Client: The target is a bacterial DUF4160 domain-containing protein. The site puts charged helical side chains beside a strand and a short loop with exposed backbone. How can one antibody Fv suit both surfaces?

Target: MVTVHRAAGFRFIIYVDDHAPAHIHAVGPGEAKIDISGAAPRLVWAHGLTRADVRRVMAIVVEQQAMLLSRWRDIHG

Starting Fv: VH: QVQLVQSGAEVKKPGASVKVSCKAFGYTLTYQDIHWVRQAPGQGLEWVGWISPHKGLNKYAQKFQGRVTMTRDTSISTAYMELSRLRSDDTAVYYCARMVIQDENVGLDVWGQGTMVTVSS VL: DIQMTQSPSSVSASVGDRVTIACRASQDIDDDVNWYQQRPGKAPQLLIYADNNLHSGVPSRFSGSGSGTDFTLTINSLQPEDFATYYCQQDDETPLTFGGGTKLEIK

Co-folded model of the target and the binder:
Amino acid sequence: MVTVHRAAGFRFIIYVDDHAPAHIHAVGPGEAKIDISGAAPRLVWAHGLTRADVRRVMAIVVEQQAMLLSRWRDIHG
Amino acid sequence: QVQLVQSGAEVKKPGASVKVSCKAFGYTLTYQDIHWVRQAPGQGLEWVGWISPHKGLNKYAQKFQGRVTMTRDTSISTAYMELSRLRSDDTAVYYCARMVIQDENVGLDVWGQGTMVTVSS
Amino acid sequence: DIQMTQSPSSVSASVGDRVTIACRASQDIDDDVNWYQQRPGKAPQLLIYADNNLHSGVPSRFSGSGSGTDFTLTINSLQPEDFATYYCQQDDETPLTFGGGTKLEIK
Repeated sequence: MVTVHRAAGFRFIIYVDDHAPAHIHAVGPGEAKIDISGAAPRLVWAHGLTRADVRRVMAIVVEQQAMLLSRWRDIHG
Repeated sequence: QVQLVQSGAEVKKPGASVKVSCKAFGYTLTYQDIHWVRQAPGQGLEWVGWISPHKGLNKYAQKFQGRVTMTRDTSISTAYMELSRLRSDDTAVYYCARMVIQDENVGLDVWGQGTMVTVSS
Repeated sequence: DIQMTQSPSSVSASVGDRVTIACRASQDIDDDVNWYQQRPGKAPQLLIYADNNLHSGVPSRFSGSGSGTDFTLTINSLQPEDFATYYCQQDDETPLTFGGGTKLEIK
């Protein structure tokens, strides 16, 4: 796994053995998976997170989408 | 049709344990967290905790920490809550409910029918 | 822990009335409030999520409003089937907490 960003008590992770479409895992008090391949990020699932947690994660991913996609491409080609 | 079906009523003595089951129908258990909420007779709702069936991650309200265990068996689409060292003030209806997610947490949209647990000496 | 203070604890009203139920959080919880209806002998049912969004199948006479710490559930044109207890719940931080409930009795 590769931690590509940290914010708000979450680590944003790309797993080296994951497959398309491009996605990010946010890991903190729980975990979320976010599809970053489209025009805007889309929540795939969240576990063990409150509404406030999910809102914070999604806001960060929205702000960082281009950087996260760049890191995805660096890792997965 | 999405449904949560709970095990039947239980009568227990103080100091015993109870394990309540919550079987999911009409959706994949691992996609959504299961919350447990209790209601003492004539009282309001109290959150006990949640389990994320995907990895078995859980979180409990502090007053239950050390006495409650939430587990699941994904092969039979069932979540469980076990409460140990029962006291008379644990007498309540215990509900399981799922947290629905559609781009954000929506809320506890599907509830089980409830399981009455009576603790009496 | 976030305390949810709900008022009134009970209210009697007639069919057709407008009823307002208040819920106050002990800290700013943004819009992270849900409202549930519980009919006698039944499990709670979700009415409103994230402050003001009606859950699927909920009649439009129900509405939610507020933000931060002060939230309101309003029932316009009360119907006989609205006899129930209503709970607010915060989903901002664990433990998830409920208000004490408001029992609505139909005259």

Consultant: We can judge from computed structures and outcomes, which are unmeasured and may be mistaken. Numbering is sequential along each chain. Binder residues are labelled heavy or light, and the others are the target's.

Client: The first step is heavy D33K/W50Y with light D32E/N34D. Heavy Asp33 touches His47 and hydrogen-bonds to the backbone of Gly48, where heavy Trp50 rests. Light Asp32 touches Arg51 and pairs with Arg55, and light Asn34 hydrogen-bonds to Arg51. Does predicted binding go down?

Consultant: Yes, predicted binding drops sharply, with no reliable pose. Reversing the charge beside His47 is a plausible cause, but the four substitutions cannot be separated.

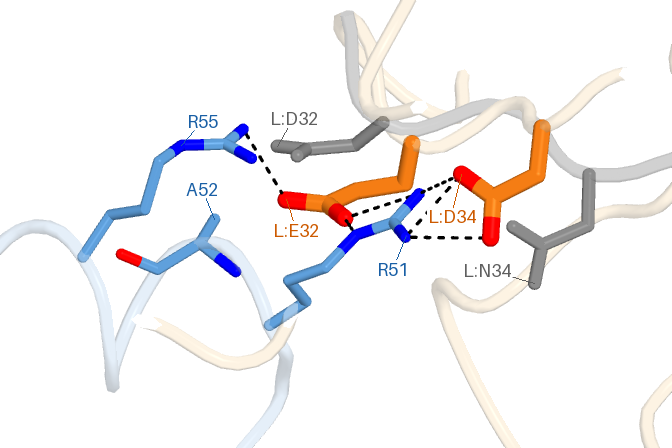
Light D32E/N34D near Arg51, Ala52 and Arg55, with old side chains gray, new ones orange and target residues blue. Throughout, dashed lines are the polar contacts of just the one model drawn; the text follows the consensus of the predictions, so the two can differ.

Client: Would heavy D103W with light D92L/E93S be preferred over the start? Heavy Asp103 grazes Arg42 and Leu43. Light Asp92 hydrogen-bonds through its backbone to Thr50, which light Glu93 skims.

Consultant: No, the start is predicted to bind far better. The variant cannot be placed with confidence, and the old contacts do not explain why.

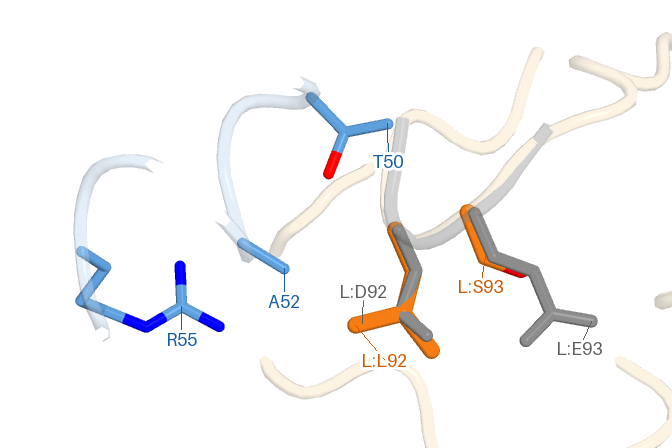
Light D92L/E93S near Thr50, Ala52 and Arg55.

Client: Does light D92L improve modelled binding alongside heavy S52R/G107E? Heavy Ser52 hydrogen-bonds to His47, and heavy Gly107 just reaches Arg51.

Consultant: No, predicted binding stays about the same, so the start remains the current lead. Heavy Glu107 forms a salt bridge with Arg51, heavy Arg52 meets Gly48, and light Leu92 adds contact with Ala52. Losses, including the salt bridge from heavy Lys55 to Glu31, may cancel the gains.

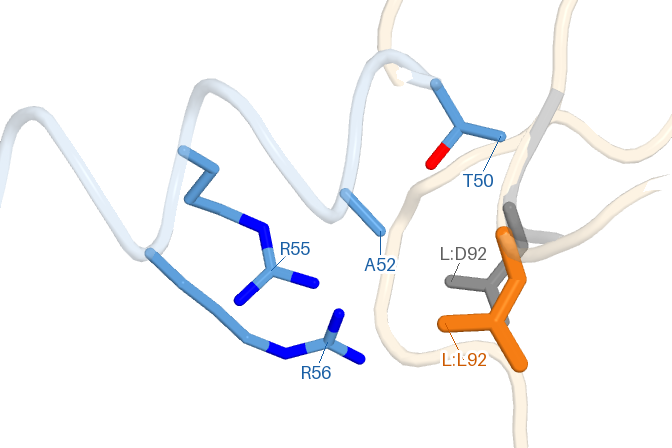
Light D92L near Thr50, Ala52, Arg55 and Arg56.

Client: Would heavy L57R/I101V with light D92H/L96Y be predicted to bind weaker or stronger? Heavy Leu57 brushes Pro29 and heavy Ile101 rests on Ala46. Light Asp92 has its bond to Thr50, which light Leu96 hardly reaches.

Consultant: Stronger, the predictions say, and this becomes the current lead. Heavy Arg57 hydrogen-bonds to the backbone of Gly28 and Pro29, and heavy Val101 gains a backbone-to-backbone bond with Ala46. Light His92 adds contact with Ala52, and light Tyr96 lies against Thr50. A closer fit along the strand and loop probably helps.

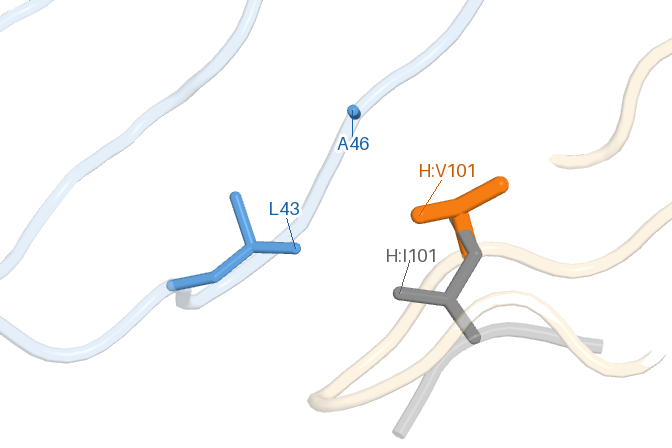
Heavy I101V near Leu43 and Ala46.

Client: If we make heavy V101P, where valine touches and bonds to Ala46, do we lose computed affinity?

Consultant: Yes, predicted affinity falls steeply. Proline makes no lasting contact, and heavy Asn105 and light Asp91 lose their backbone bonds to Arg51. Proline lacks an amide hydrogen and restricts the backbone, so it probably reshapes CDR-H3.

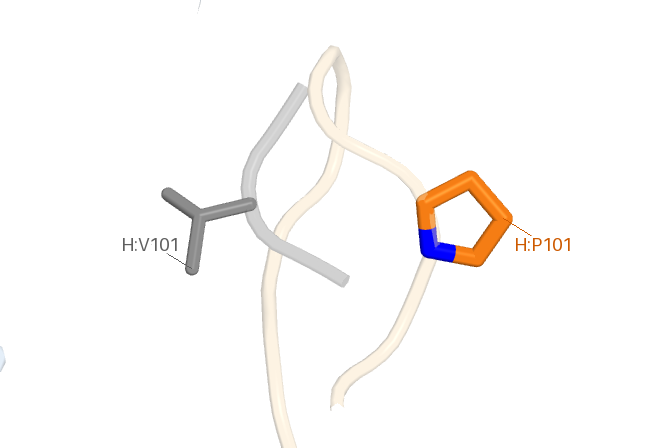
Heavy V101P, with the old binder laid onto the new pose and no target residue close enough to draw.

Client: Would light Y96H, replacing the ring against Thr50, make the binder better?

Consultant: Probably not; it looks worse in the model. Histidine only grazes Thr50, suggesting that the larger tyrosine fills this space better.

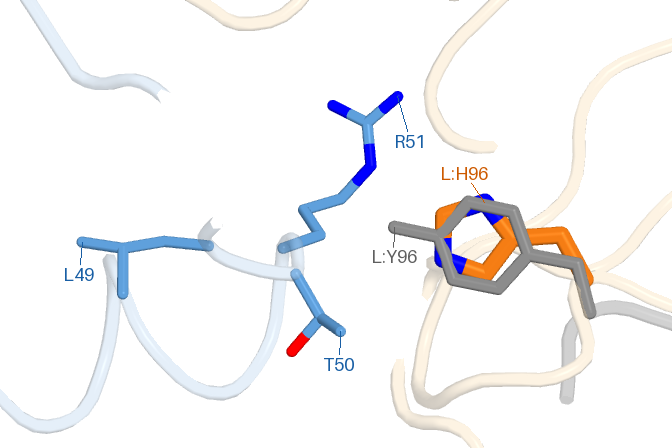
Light Y96H near Leu49, Thr50 and Arg51.

Client: Heavy Asp33 holds His47 and Gly48, while light Glu93 skims Thr50 and light Tyr96 presses on it. After heavy D33Q with light E93N/Y96S, does modelled binding go down?

Consultant: Yes, it is predicted to fall a long way, and no dependable pose emerges. Losing both the aspartate and the ring may leave the target's loop poorly held.

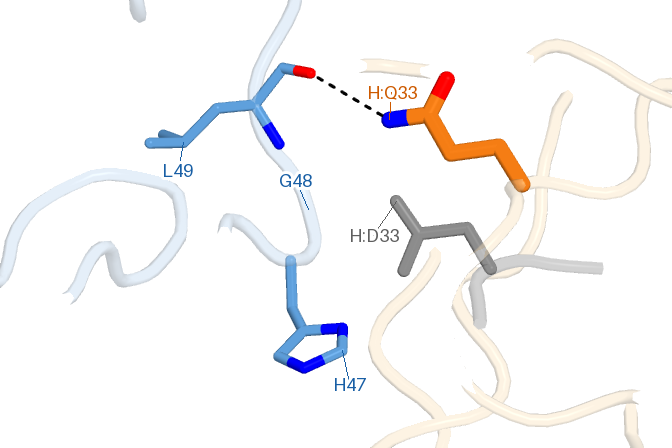
Heavy D33Q near His47, Gly48 and Leu49.

Client: Would heavy Y31W/Q102R/V106I with light N34G be preferred? Heavy Tyr31 brushes Ala46 and His47, heavy Gln102 brushes Val44 and Trp45, and heavy Val106 skims Arg51, the partner of light Asn34.

Consultant: No, the current lead is expected to bind better. Heavy Trp31 gains contact with Trp45, but light Gly34 gives up the hydrogen bond to Arg51 and heavy Arg57 loses its bond to Pro29. The loss at Arg51 may outweigh the gain.

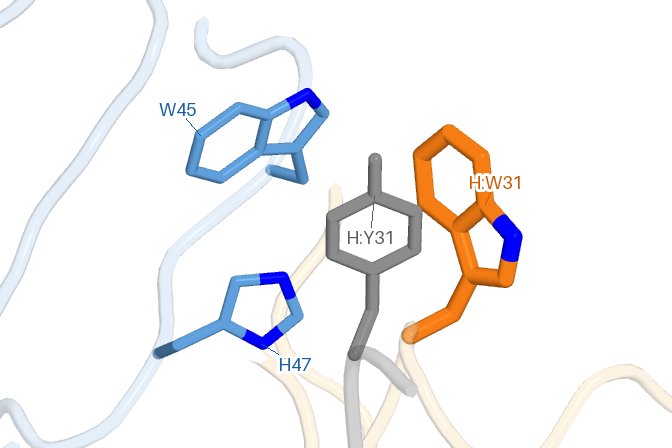
Heavy Y31W near Trp45 and His47.

Client: Does heavy Y31W/D33N with light D91N improve predicted binding? Both heavy positions adjoin His47. Light Asp91 holds Arg51 by packing, a backbone bond and a salt bridge.

Consultant: No, computed binding is far worse, without a trustworthy pose. Asparagine keeps aspartate's size, so lost charge is a reasonable suspect at either position.

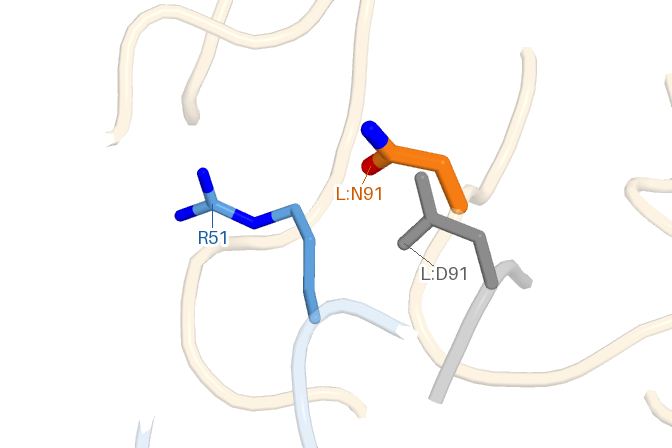
Light D91N near Arg51.

Client: Would heavy R57K be expected to bind weaker or stronger? The arginine bonds to the backbone of Gly28 and Pro29.

Consultant: Probably neither; the predictions are roughly equal, and arginine stays. Lysine makes only glancing contact, so those bonds seem to add little.

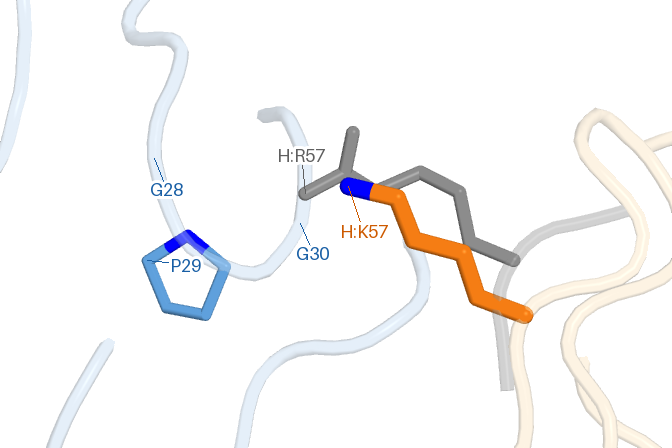
Heavy R57K near Gly28, Pro29 and Gly30.

Client: If we make heavy W50Y/N105A with light D91E, do we lose predicted affinity? Heavy Trp50 now covers Gly48, Leu49 and Thr50, while heavy Asn105 and light Asp91 both touch and bond to Arg51.

Consultant: Yes, modelled affinity falls greatly. Light Glu91 keeps the same kinds of contact, but heavy Tyr50 reaches only Gly48 and heavy Ala105 loses the backbone bond. Preserving the charge is apparently not enough.

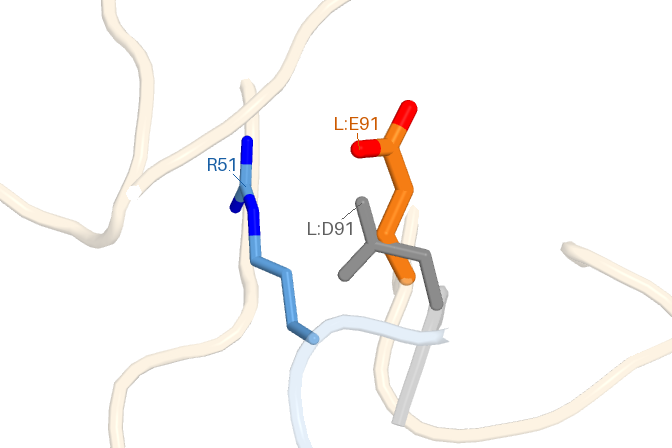
Light D91E near Arg51.

Client: Would light D30Y make the binder better? This CDR-L1 aspartate lies against Arg55 and forms a salt bridge with it.

Consultant: Probably, yes. Predicted binding improves, making this the current lead. Tyrosine gives up the salt bridge but still rests on Arg55. A broad ring may suit the flat guanidinium group, especially as light Asp32 already supplies a countercharge.

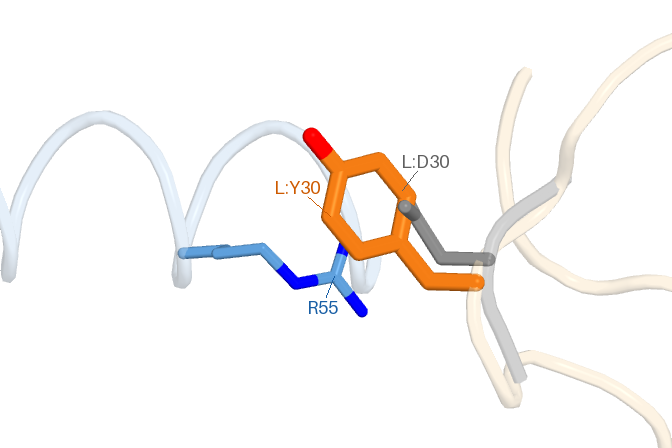
Light D30Y near Arg55.

Client: After heavy Q32N/H54K with light T94Y, does computed binding go down? Heavy Gln32 has no stable contact, heavy His54 leans on His47, and light Thr94 grazes Thr50.

Consultant: No, it is predicted to rise instead, and all three substitutions join the current lead. Light Tyr94 covers Gly48 and Thr50 and hydrogen-bonds to the Gly48 backbone. Heavy Lys54 leaves His47, which heavy Asn32 now brushes and heavy Asp33 hydrogen-bonds. Heavy Trp50 loses some packing and heavy Val101 its backbone bond. The new ring may outweigh these losses, though this step does not isolate it.

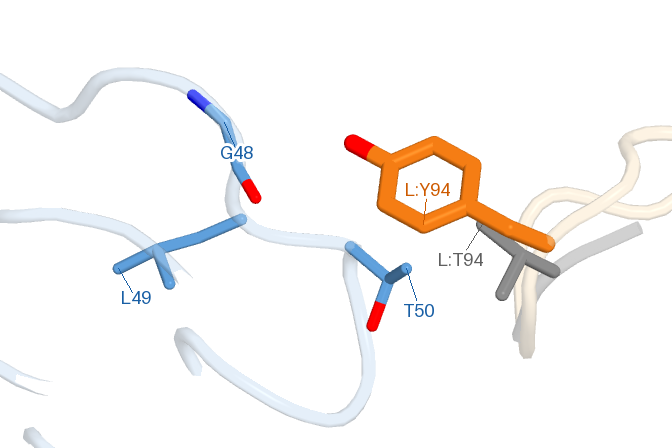
Light T94Y near Gly48, Leu49 and Thr50.

Client: Would heavy D33S/D103E with light D91L be preferred? Heavy Asp33 bonds to His47 and Gly48, heavy Asp103 skims Arg42 and Leu43, and light Asp91 pairs with Arg51.

Consultant: No, the current lead is predicted to bind far better, and the variant finds no convincing pose. Leucine cannot balance the charge of Arg51, and serine may be too short for the loop, but neither is tested alone.

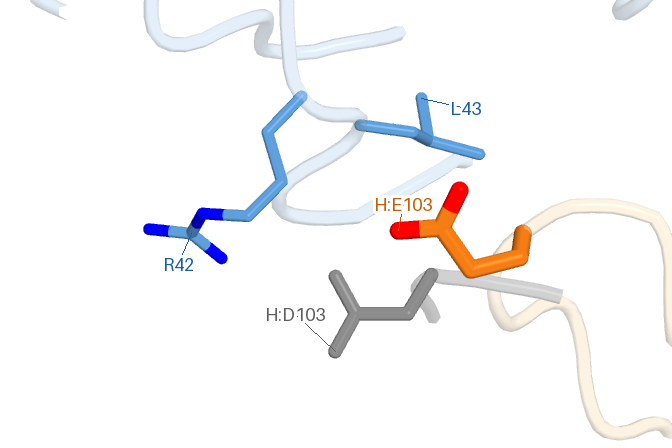
Heavy D103E near Arg42 and Leu43, with the variant laid onto the earlier design's pose.

Client: Does heavy D103S/G107N with light Y30R/Y49R improve predicted binding? Heavy Asp103 skims Arg42 and Leu43, and heavy Gly107 has no lasting contact. Light Tyr30 rests on Arg55, and light Tyr49, in the framework, brushes Arg51.

Consultant: No, modelled binding is worse. Light Arg30 puts a positive charge beside Arg55, and repulsion is plausible. Heavy Asn105 and light Tyr94 also lose their hydrogen bonds.

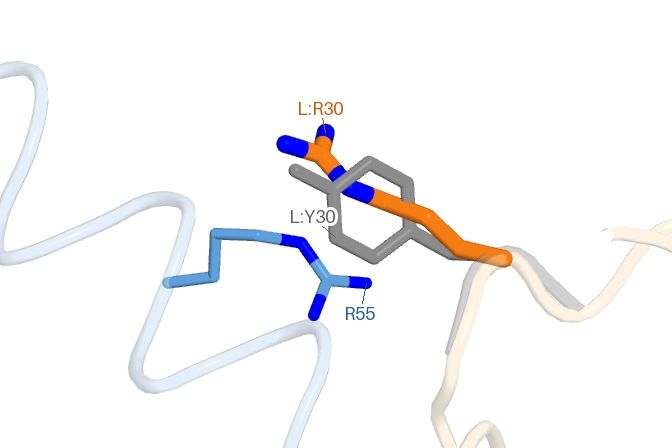
Light Y30R near Arg55.

Client: Would heavy K54P/V106I with light Y49F/Y96G be predicted to bind weaker or stronger? Heavy Lys54 has no stable contact, and heavy Val106 bonds through its backbone to Arg51. Light Tyr49 grazes Arg51, and light Tyr96 covers Thr50.

Consultant: Weaker, the predictions say. Heavy Pro54 gains contact with His47, but light Gly96 leaves Thr50, and heavy Asn105 and heavy Ile106 lack the backbone bonds to Arg51. Those losses probably dominate.

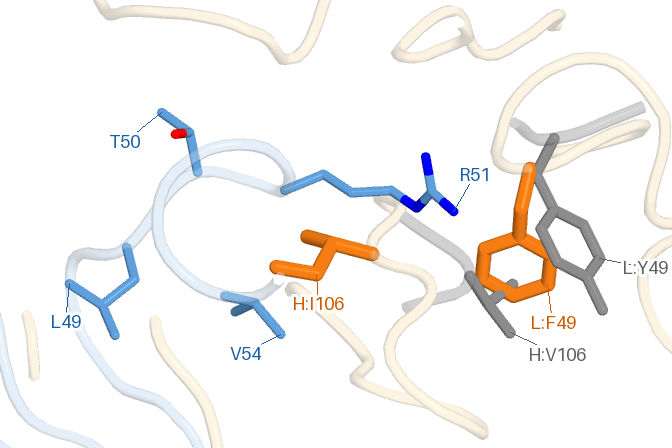
Heavy V106I and light Y49F near Leu49, Thr50, Arg51 and Val54.

Client: If we make heavy N105D with light Y30D/Y96L, do we lose modelled affinity? The old residues rest on Arg51, Arg55 and Thr50, respectively.

Consultant: Yes, predicted affinity falls sharply. Light Asp30 regains its salt bridge, but heavy Asp105 and light Leu96 make no lasting contact, and light Tyr94 loses its bond to Gly48. Extra negative charge apparently cannot replace the lost fit.

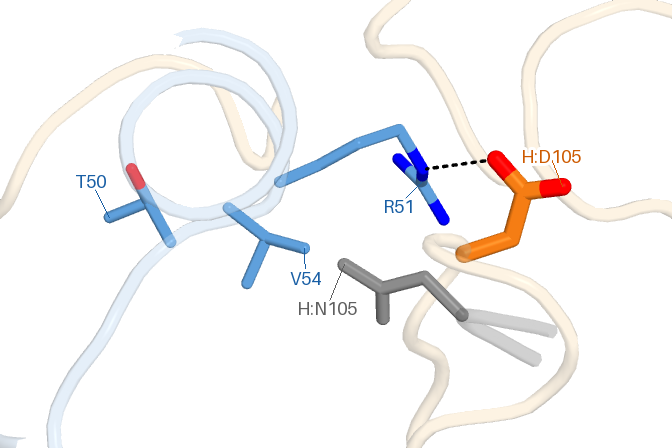
Heavy N105D near Thr50, Arg51 and Val54.

Client: Which design is best overall?

Consultant: The current lead, carrying heavy Q32N/H54K/L57R/I101V and light D30Y/D92H/T94Y/L96Y. It is predicted to bind far better than the start, with a confidently modelled interface.

Final Fv: VH: QVQLVQSGAEVKKPGASVKVSCKAFGYTLTYNDIHWVRQAPGQGLEWVGWISPKKGRNKYAQKFQGRVTMTRDTSISTAYMELSRLRSDDTAVYYCARMVVQDENVGLDVWGQGTMVTVSS VL: DIQMTQSPSSVSASVGDRVTIACRASQDIYDDVNWYQQRPGKAPQLLIYADNNLHSGVPSRFSGSGSGTDFTLTINSLQPEDFATYYCQQDHEYPYTFGGGTKLEIK

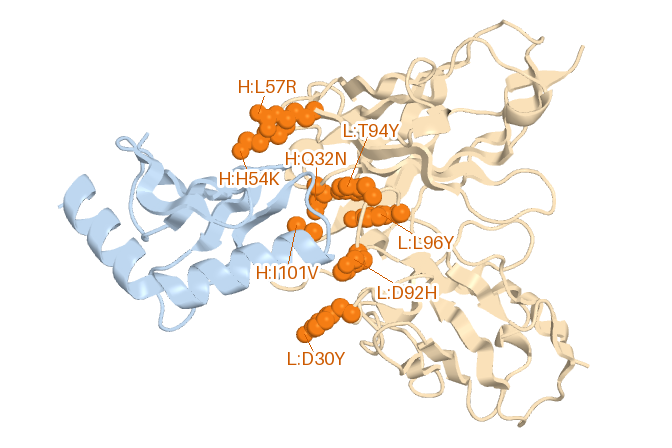
The whole final complex, with the target pale blue, the binder pale orange and side chains that differ from the start as orange spheres.

Client: What does this target want from a binder?

Consultant: The predictions favor surrounding Arg51 with light Asp91 for charge, light Asn34 for a hydrogen bond, and the backbone of heavy Asn105 and heavy Val106. Arg55 suits an acid at light 32 and a tyrosine at light 30. Along His47 to Thr50, they favor heavy Asp33 for hydrogen bonds and large rings at heavy 50, light 94 and light 96, with heavy Val101 against Ala46.

They disfavor proline at heavy 101 and smaller side chains at light 96. Less certainly, since those substitutions come in groups, they also disfavor a positive charge at light 30 and replacing heavy Asp33 or light Asp91.